Mutations in an antibody Fv against a VPA1267 family protein

The target is a VPA1267 family protein from Pseudomonadota: MANGRQLSRENFETFLVWMASKSDQDFQSLESRGVLSRTKVSRECGFSKSSLDQNPHIKKALRTLESELRDRGVLPSLVKRS

The starting Fv, with its heavy (HC) and light (LC) chains each numbered sequentially: VH: EVQLVESGGGLVQPGKSLKLSCEASGFPLGNHDMHWVRQAPGRGLESVAYIEEETGETKYADAVKGRFTVSRDNAKNLLFLQMNILKSEDTAMYYCARGESHFKYWGQGTMVTVSS VL: DIQMTQSPSSLPASLGDRVTINCQASQDIFSNLNWYQQKPGKAPKLLIYYVNRLADGVPSRFSGSGSGRDSSFTISSLESEDIGSYYCQQSDEEPFTFGPGTKLEIK

Folding the sequences together gives this model.
């Protein structure tokens, strides 16, 4: 559906703008159990948690962001190791 | 510190096989999407293969489908590229890279030359 | 696979010039576009991701813009250390395909 694709783009763009506005200290305040709280992220971005969780572009961007924050020590290392 | 080191390149004849390795350090390889990227001499970058972190799903460039296989050994922190039925057009520097959306970390590459 | 084009293929420029490299995808890639610099004999180095976000340690003279299928990369004032090849890359669909490259040379 064209409307669903357009909303997905708009939410992704909103997420990217949100992400660029945050400092490492801001990200630390969003940490919960080793990850960024999806509830807090979606609230700050202004869309539902379901919209955040179901958007493949945002999911990939969040995985990337969390990976980078762990590399810098802003988020803790994952407990599970390979 | 995150590091990636490729190995296993060399001179091989057309039709032969070669297996490349990439050793990851500073992070658990199994927690990240991993890629193989190649560059023929004097040419541009070409993505070759991808393995998805969670599922182990793989994807390949059209030019290598059916001939190349990416795999990993998470316990040893190794990524592999099995290259079968090598052709002269496979001659390239082969890099491994880490990233779900952009490649901040690259190895220095291992050279594969396919020549009679 | 998503095809990427890039122009120009070769870009001779003088120190201090403003240079622009253009990149086009065969389909809408949203903001999933990255730029890399590569020096001879070295692995590529990430400069820009998500169209316009500078990677850590990258000088502010580098910038990016674009949306949909079309993106551009700009060096506001060329320095000698900027010689090398530049590649765009889409990161919307695996495999993440690269543009053919632009060789930036000091004339």
């Amino acid at each position: 559906m064209a409307n669903g694709r357009q909303l997905s783009r708009e939410n992704f763009e909103t997420f990217l703008v949100w992400m660029a506005s945050k400092s490492d200290q801001d990200f630390q305040s969003l940490e919960s159990r080793g990850v960024l709280s999806r509830t807090k992220v979606s609230r700050e971005c202004g869309f539902s948690k379901s919209s955040l969780d179901q958007n493949p572009h945002i999911k990939k961007a969040l995985r990337t962001l969390e990976s980078e924050l762990r590399d810098r020590g802003v988020l803790p290392s994952l407990v599970k190791r390979s | 510190e995150v590091q990636l080191v490729e190995s296993g390149g060399g001179l091989v004849q057309p039709g032969k096989s070669l297996k490349l390795s990439c050793e990851a350090s500073g992070f658990p390889l199994g927690n990240h999407d991993m890629h193989w990227v190649r560059q023929a001499p004097g040419r541009g970058l070409e993505s070759v293969a991808y393995i998805e972190e969670e599922t182990g799903e793989t994807k390949y460039a059209d030019a290598v489908k059916g001939r190349f296989t990416v795999s990993r050994d998470n316990a040893k922190n190794l990524l592999f590229l099995q290259m079968n039925i090598l052709k002269s057009e496979d001659t390239a520097m082969y890099y491994c890279a880490r990233g779900e959306s952009h490649f901040k970390y690259w190895g220095q590459g291992t050279m594969v030359t396919v020549s009679s | 696979d998503i095809q990427m084009t890039q122009s120009p293929s070769s870009l001779p420029a003088s120190l201090g010039d403003r240079v622009t490299i253009n990149c086009q995808a065969s389909q809408d890639i949203f903001s999933n576009l990255n730029w890399y610099q590569q020096k001879p004999g070295k692995a590529p180095k990430l400069l820009i991701y998500y169209v316009n976000r500078l990677a850590d340690g990258v000088p502010s003279r580098f910038s990016g813009s674009g949306s949909g299928r079309d993106s551009s990369f700009t060096i506001s004032s060329l320095e000698s250390e900027d010689i090398g090849s530049y590649y765009c890359q889409q990161s919307d669909e695996e495999p993440f395909t690269f543009g053919p490259g632009t060789k930036l040379e000091i004339k």

All structures and binding effects described here come from computation, and none has been measured.

The first variant, LC S31Y in CDR-L1, gives a predicted gain over the starting design. Serine offers only a hydrogen bond to target E13. Tyrosine keeps that bond and also lies against target F12, E13 and L16, so the ring probably helps by covering nonpolar surface on this helix. The mutation is carried forward.

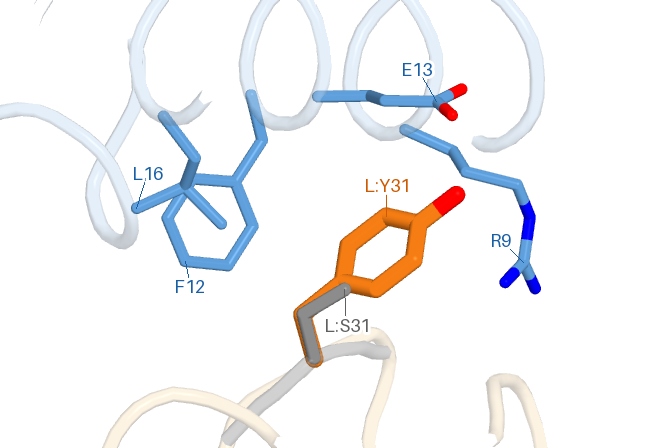
LC S31Y, with the old side chain in gray, the new one in orange and target R9, F12, E13 and L16 in blue. These views use one predicted model apiece and draw its polar contacts as dashes; the description keeps to bonds found in a majority of the models.

With LC R53F added in CDR-L2, predicted affinity rises again. Arginine rests against target A20 alone, whereas phenylalanine reaches L16 and M19 as well. These target residues are all nonpolar, and an aromatic ring likely suits them better than a charged group that is costly to take out of water. This mutation is also kept.

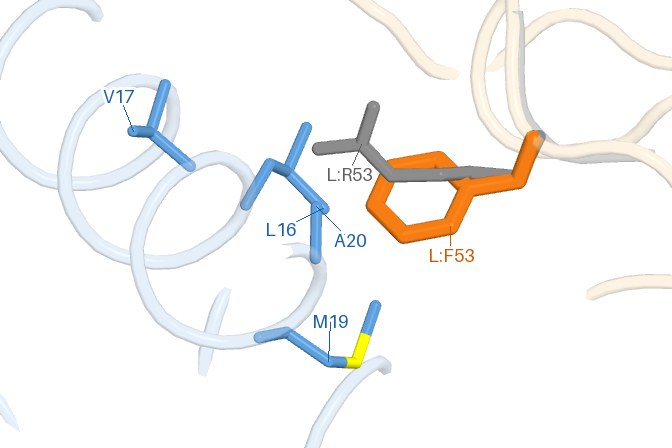
LC R53F beside target L16, V17, M19 and A20.

HC H102Y + LC Y31Q + LC Y49K brings a predicted gain over the best design so far. In CDR-H3, the new tyrosine preserves the histidine's hydrogen bond to target E68 and adds packing against T64 and E68. In the LC framework, Y49 only grazes target E68, but K49 forms a salt bridge with it. LC Q31 still lies against target F12, E13 and L16, without the tyrosine's hydrogen bond. Fuller engagement of target E68 is a plausible cause, though no single mutation can be credited. All three are carried forward.

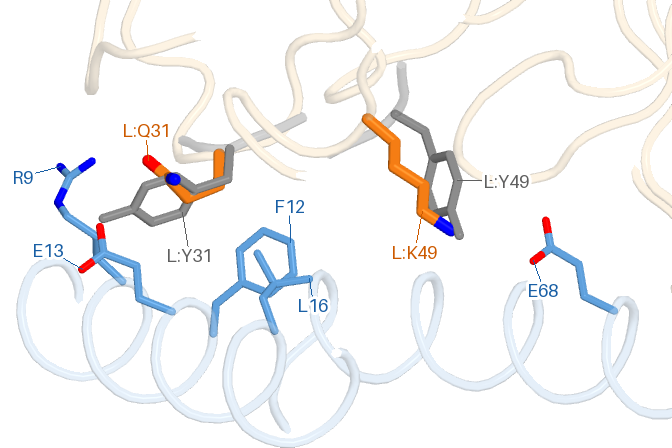
LC Y31Q + LC Y49K with target R9, F12, E13, L16 and E68.

HC Y102N + HC Y105H + LC E94I leaves predicted affinity about level with the best design so far, and is not adopted. In CDR-H3, N102 gives up the packing on target T64 and E68 and the hydrogen bond to E68, while H105 loses the hydrogen bond to target D71. In CDR-L3, isoleucine removes a salt bridge to target K60. HC V2 picks up a contact with target D71, but the contacts do not really explain why these losses cost so little.

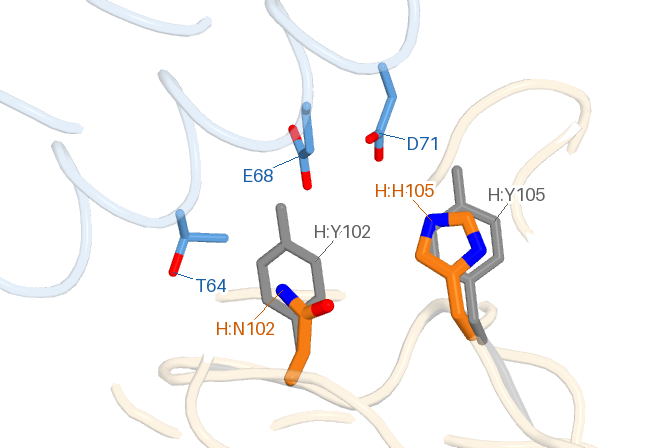
HC Y102N + HC Y105H with target T64, E68 and D71.

LC Y50G, in CDR-L2, causes a large predicted loss. The tyrosine covers target F12, L16 and M19, and glycine, having no side chain, only brushes L16. The likely cost is an uncovered hydrophobic patch, perhaps along with a more flexible loop. New hydrogen bonds from HC S101 to target K60 and T64 do not compensate, and LC Y50 stays.

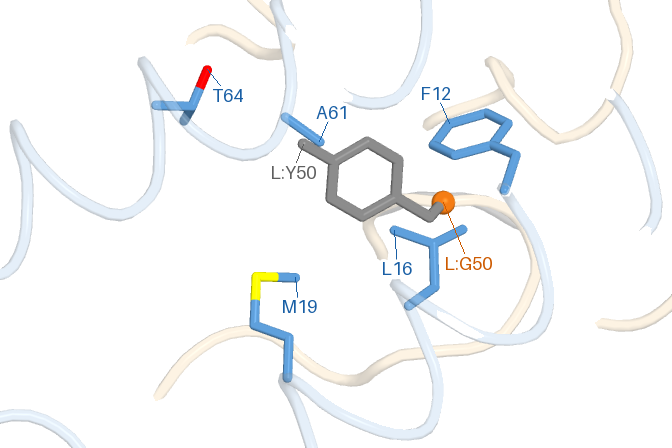
LC Y50G facing target F12, L16, M19, A61 and T64.

For HC D33E + LC D28N + LC N32S, predicted affinity falls. In CDR-H1, glutamate has the same charge as aspartate but loses the salt bridge to target R63, which suggests that length matters there. In CDR-L1, neutral N28 gives up the salt bridges to target R5 and R9, and the shorter S32 loses both the packing on target F12 and the hydrogen bond to H57. Each mutation looks conservative, yet each removes a specific polar interaction. Their shares of the loss cannot be separated, and none is kept.

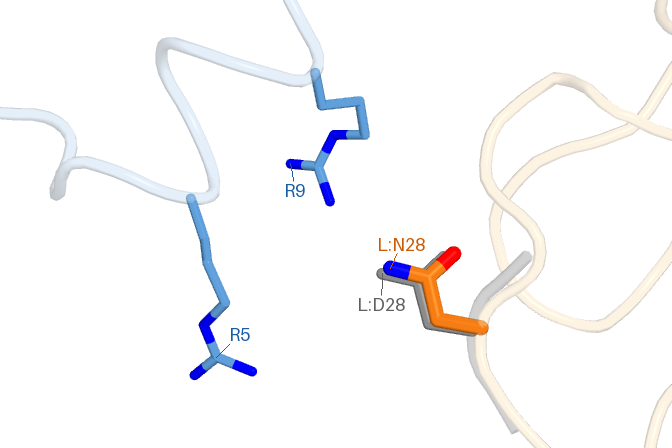
LC D28N next to target R5 and R9.

HC N31W, in CDR-H1, makes no appreciable difference to predicted affinity. Asparagine hardly reaches target L78, while tryptophan lies along L78, V79 and K80. This loop near the target's C-terminus may be too mobile for the added contact to count for much. The best design so far keeps asparagine.

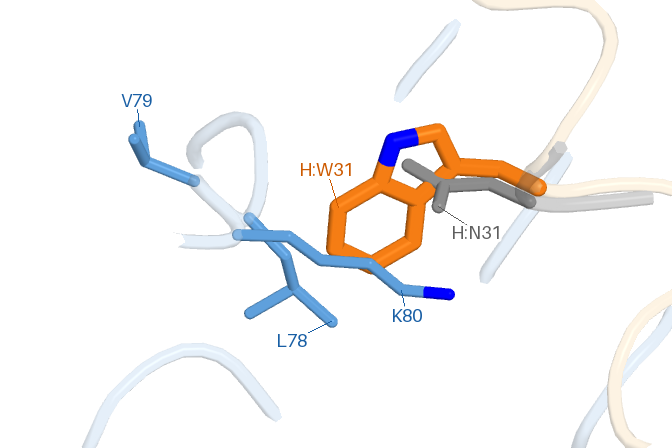
HC N31W alongside target L78, V79 and K80.

LC D56A, in CDR-L2, is also predicted to be neutral. The aspartate makes only glancing contact with target R72, and alanine has no lasting contact at all. An opposite charge nearby seems to be worth little without a settled salt bridge. The mutation is set aside.

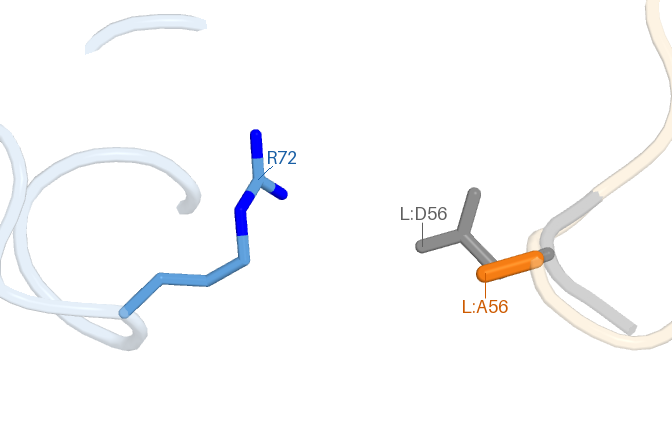
LC D56A near target R72.

LC Q31P produces a predicted loss and is dropped. Proline still touches target F12 and L16 but no longer E13, and nearby LC D28 loses its packing and salt bridge with target R5. Proline restricts the backbone and lacks an amide hydrogen, so it may distort CDR-L1 and misplace its neighbors.

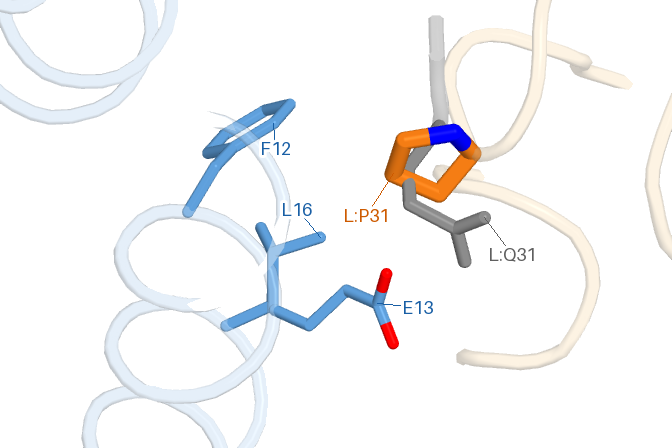
LC Q31P against target F12, E13 and L16.

With HC R98N + HC Y102D + LC F30H, predicted affinity falls sharply. In CDR-H3, N98 loses the arginine's salt bridge to target D71, and D102 trades the tyrosine's packing and hydrogen bond for a negative charge close to target E68. In CDR-L1, histidine keeps the phenylalanine's contacts with target F12 and H57 but not those with R5 and R9. Poorer charge matching and reduced packing could both contribute. The best design so far is unchanged.

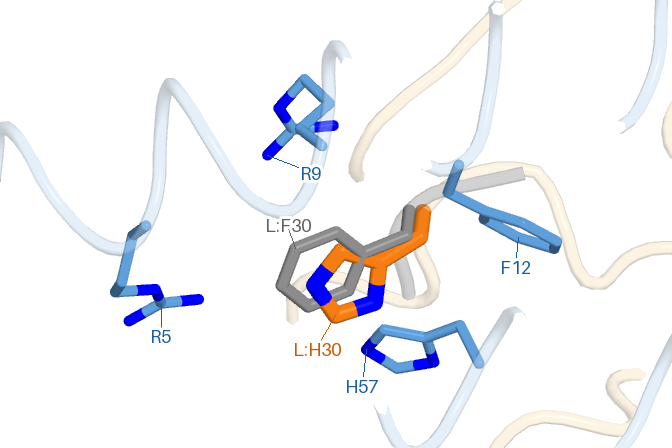
LC F30H among target R5, R9, F12 and H57.

LC D28Y + LC F30L + LC S91L likewise gives a large predicted loss. LC Y28 finds no stable contact, where aspartate pairs with target R5 and R9. LC L30 retains target R9, F12 and H57 but lets go of R5, and in CDR-L3, L91 loses the backbone hydrogen bond to target K60. A weaker hold on the target's N-terminal arginines recurs in several variants with predicted losses, so it is a likely factor, though it is never isolated. These mutations are discarded.

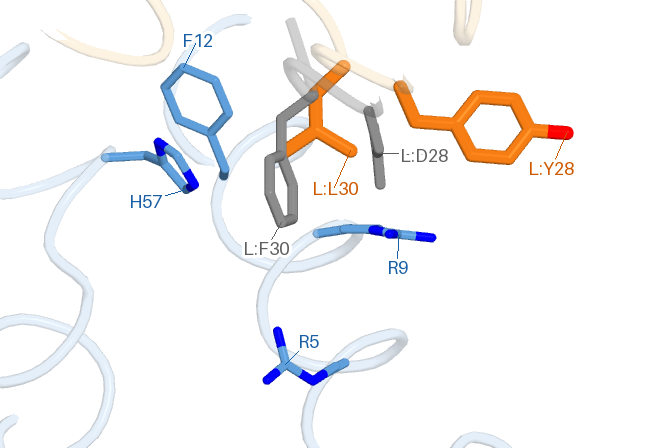
LC D28Y + LC F30L with target R5, R9, F12 and H57.

After HC E100Q in CDR-H3, predicted affinity holds steady. Glutamate leans on target R63 without forming a salt bridge, and glutamine only skims K60, R63 and T64. Neither the charge nor that packing appears to contribute much. The glutamate remains.

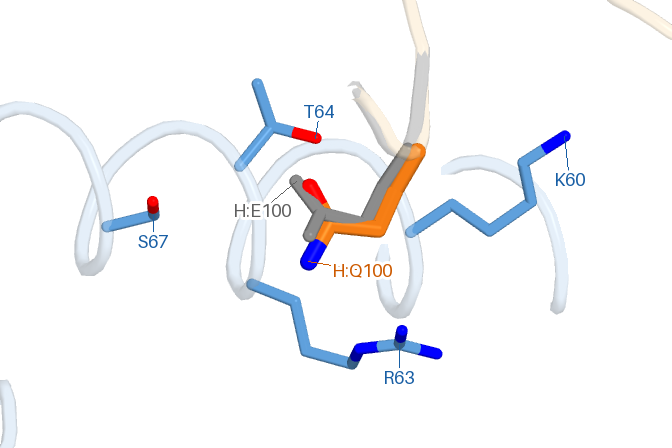
HC E100Q near target K60, R63, T64 and S67.

LC Q31A yields neither a predicted gain nor a loss, and is not taken up. Alanine keeps the contact with target F12 but gives up E13 and L16, while HC N31 and HC E53 gain contacts with target K80. Glutamine's extra reach therefore seems dispensable. Since so small a side chain is tolerated, the predicted loss with proline more likely comes from the backbone than from missing contact.

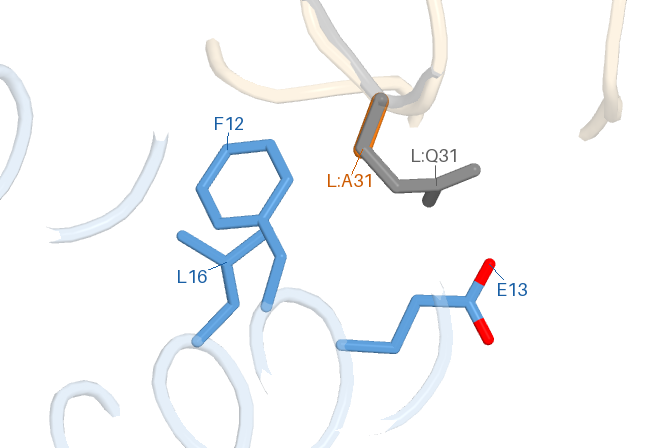
LC Q31A beside target F12, E13 and L16.

LC D56V leaves predicted affinity essentially where it is. Like alanine, valine gives up the aspartate's faint contact with target R72 and makes no steady one of its own, which suggests that this position lies outside the working interface. Aspartate is retained.

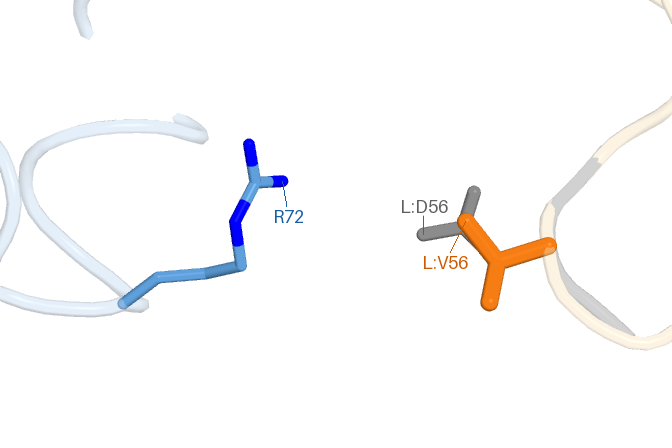
LC D56V with target R72.

HC Y105D, in CDR-H3, shows no clear predicted change and is not kept. It replaces a hydrogen bond to target D71 with a nearby negative charge, which would ordinarily be unfavorable. Histidine is also tolerated here in an earlier combination, so the site may be exposed enough for water to weaken both the bond and the repulsion.

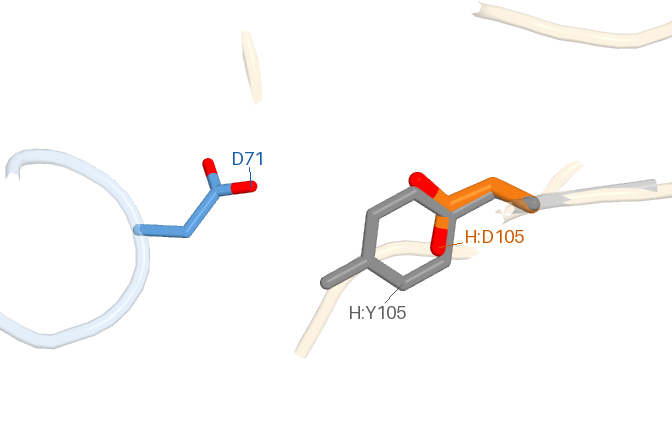
HC Y105D next to target D71.

The best design overall is the third variant, which carries HC H102Y + LC S31Q + LC Y49K + LC R53F. It has a confidently modelled interface and a large predicted gain over the start.

Its sequence is: VH: EVQLVESGGGLVQPGKSLKLSCEASGFPLGNHDMHWVRQAPGRGLESVAYIEEETGETKYADAVKGRFTVSRDNAKNLLFLQMNILKSEDTAMYYCARGESYFKYWGQGTMVTVSS VL: DIQMTQSPSSLPASLGDRVTINCQASQDIFQNLNWYQQKPGKAPKLLIKYVNFLADGVPSRFSGSGSGRDSSFTISSLESEDIGSYYCQQSDEEPFTFGPGTKLEIK

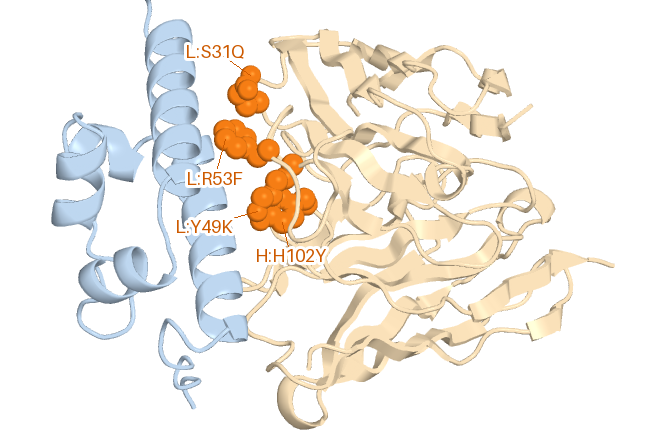
The whole final complex, with the target in pale blue, the binder in pale orange and the side chains that differ from the start as orange spheres.

The predictions favor aromatic side chains over the target's hydrophobic helix face at F12, L16, M19 and A20. LC Y50 and LC F53 have the clearest support, each from a single mutation. At the edge of this patch, LC position 31 does better with tyrosine than serine and accepts glutamine or alanine.

Around that patch, the predictions favor complementary charge and well-placed polar groups, although the evidence comes from combined mutations. The target's R5 and R9 suit an acid at LC 28 with phenylalanine at LC 30, its H57 an asparagine at LC 32, and its R63 an aspartate at HC 33. The acidic target residues E68 and D71 suit basic side chains at LC 49 and HC 98, with a neutral residue such as tyrosine at HC 102.

The substitutions tried at HC 31, HC 100, HC 105 and LC 56 make little predicted difference. What the predictions argue against is glycine at LC 50, proline at LC 31, and combinations that remove the CDR-L1 contacts with target R5 and R9 or put an acid beside target E68 while giving up the salt bridge to D71.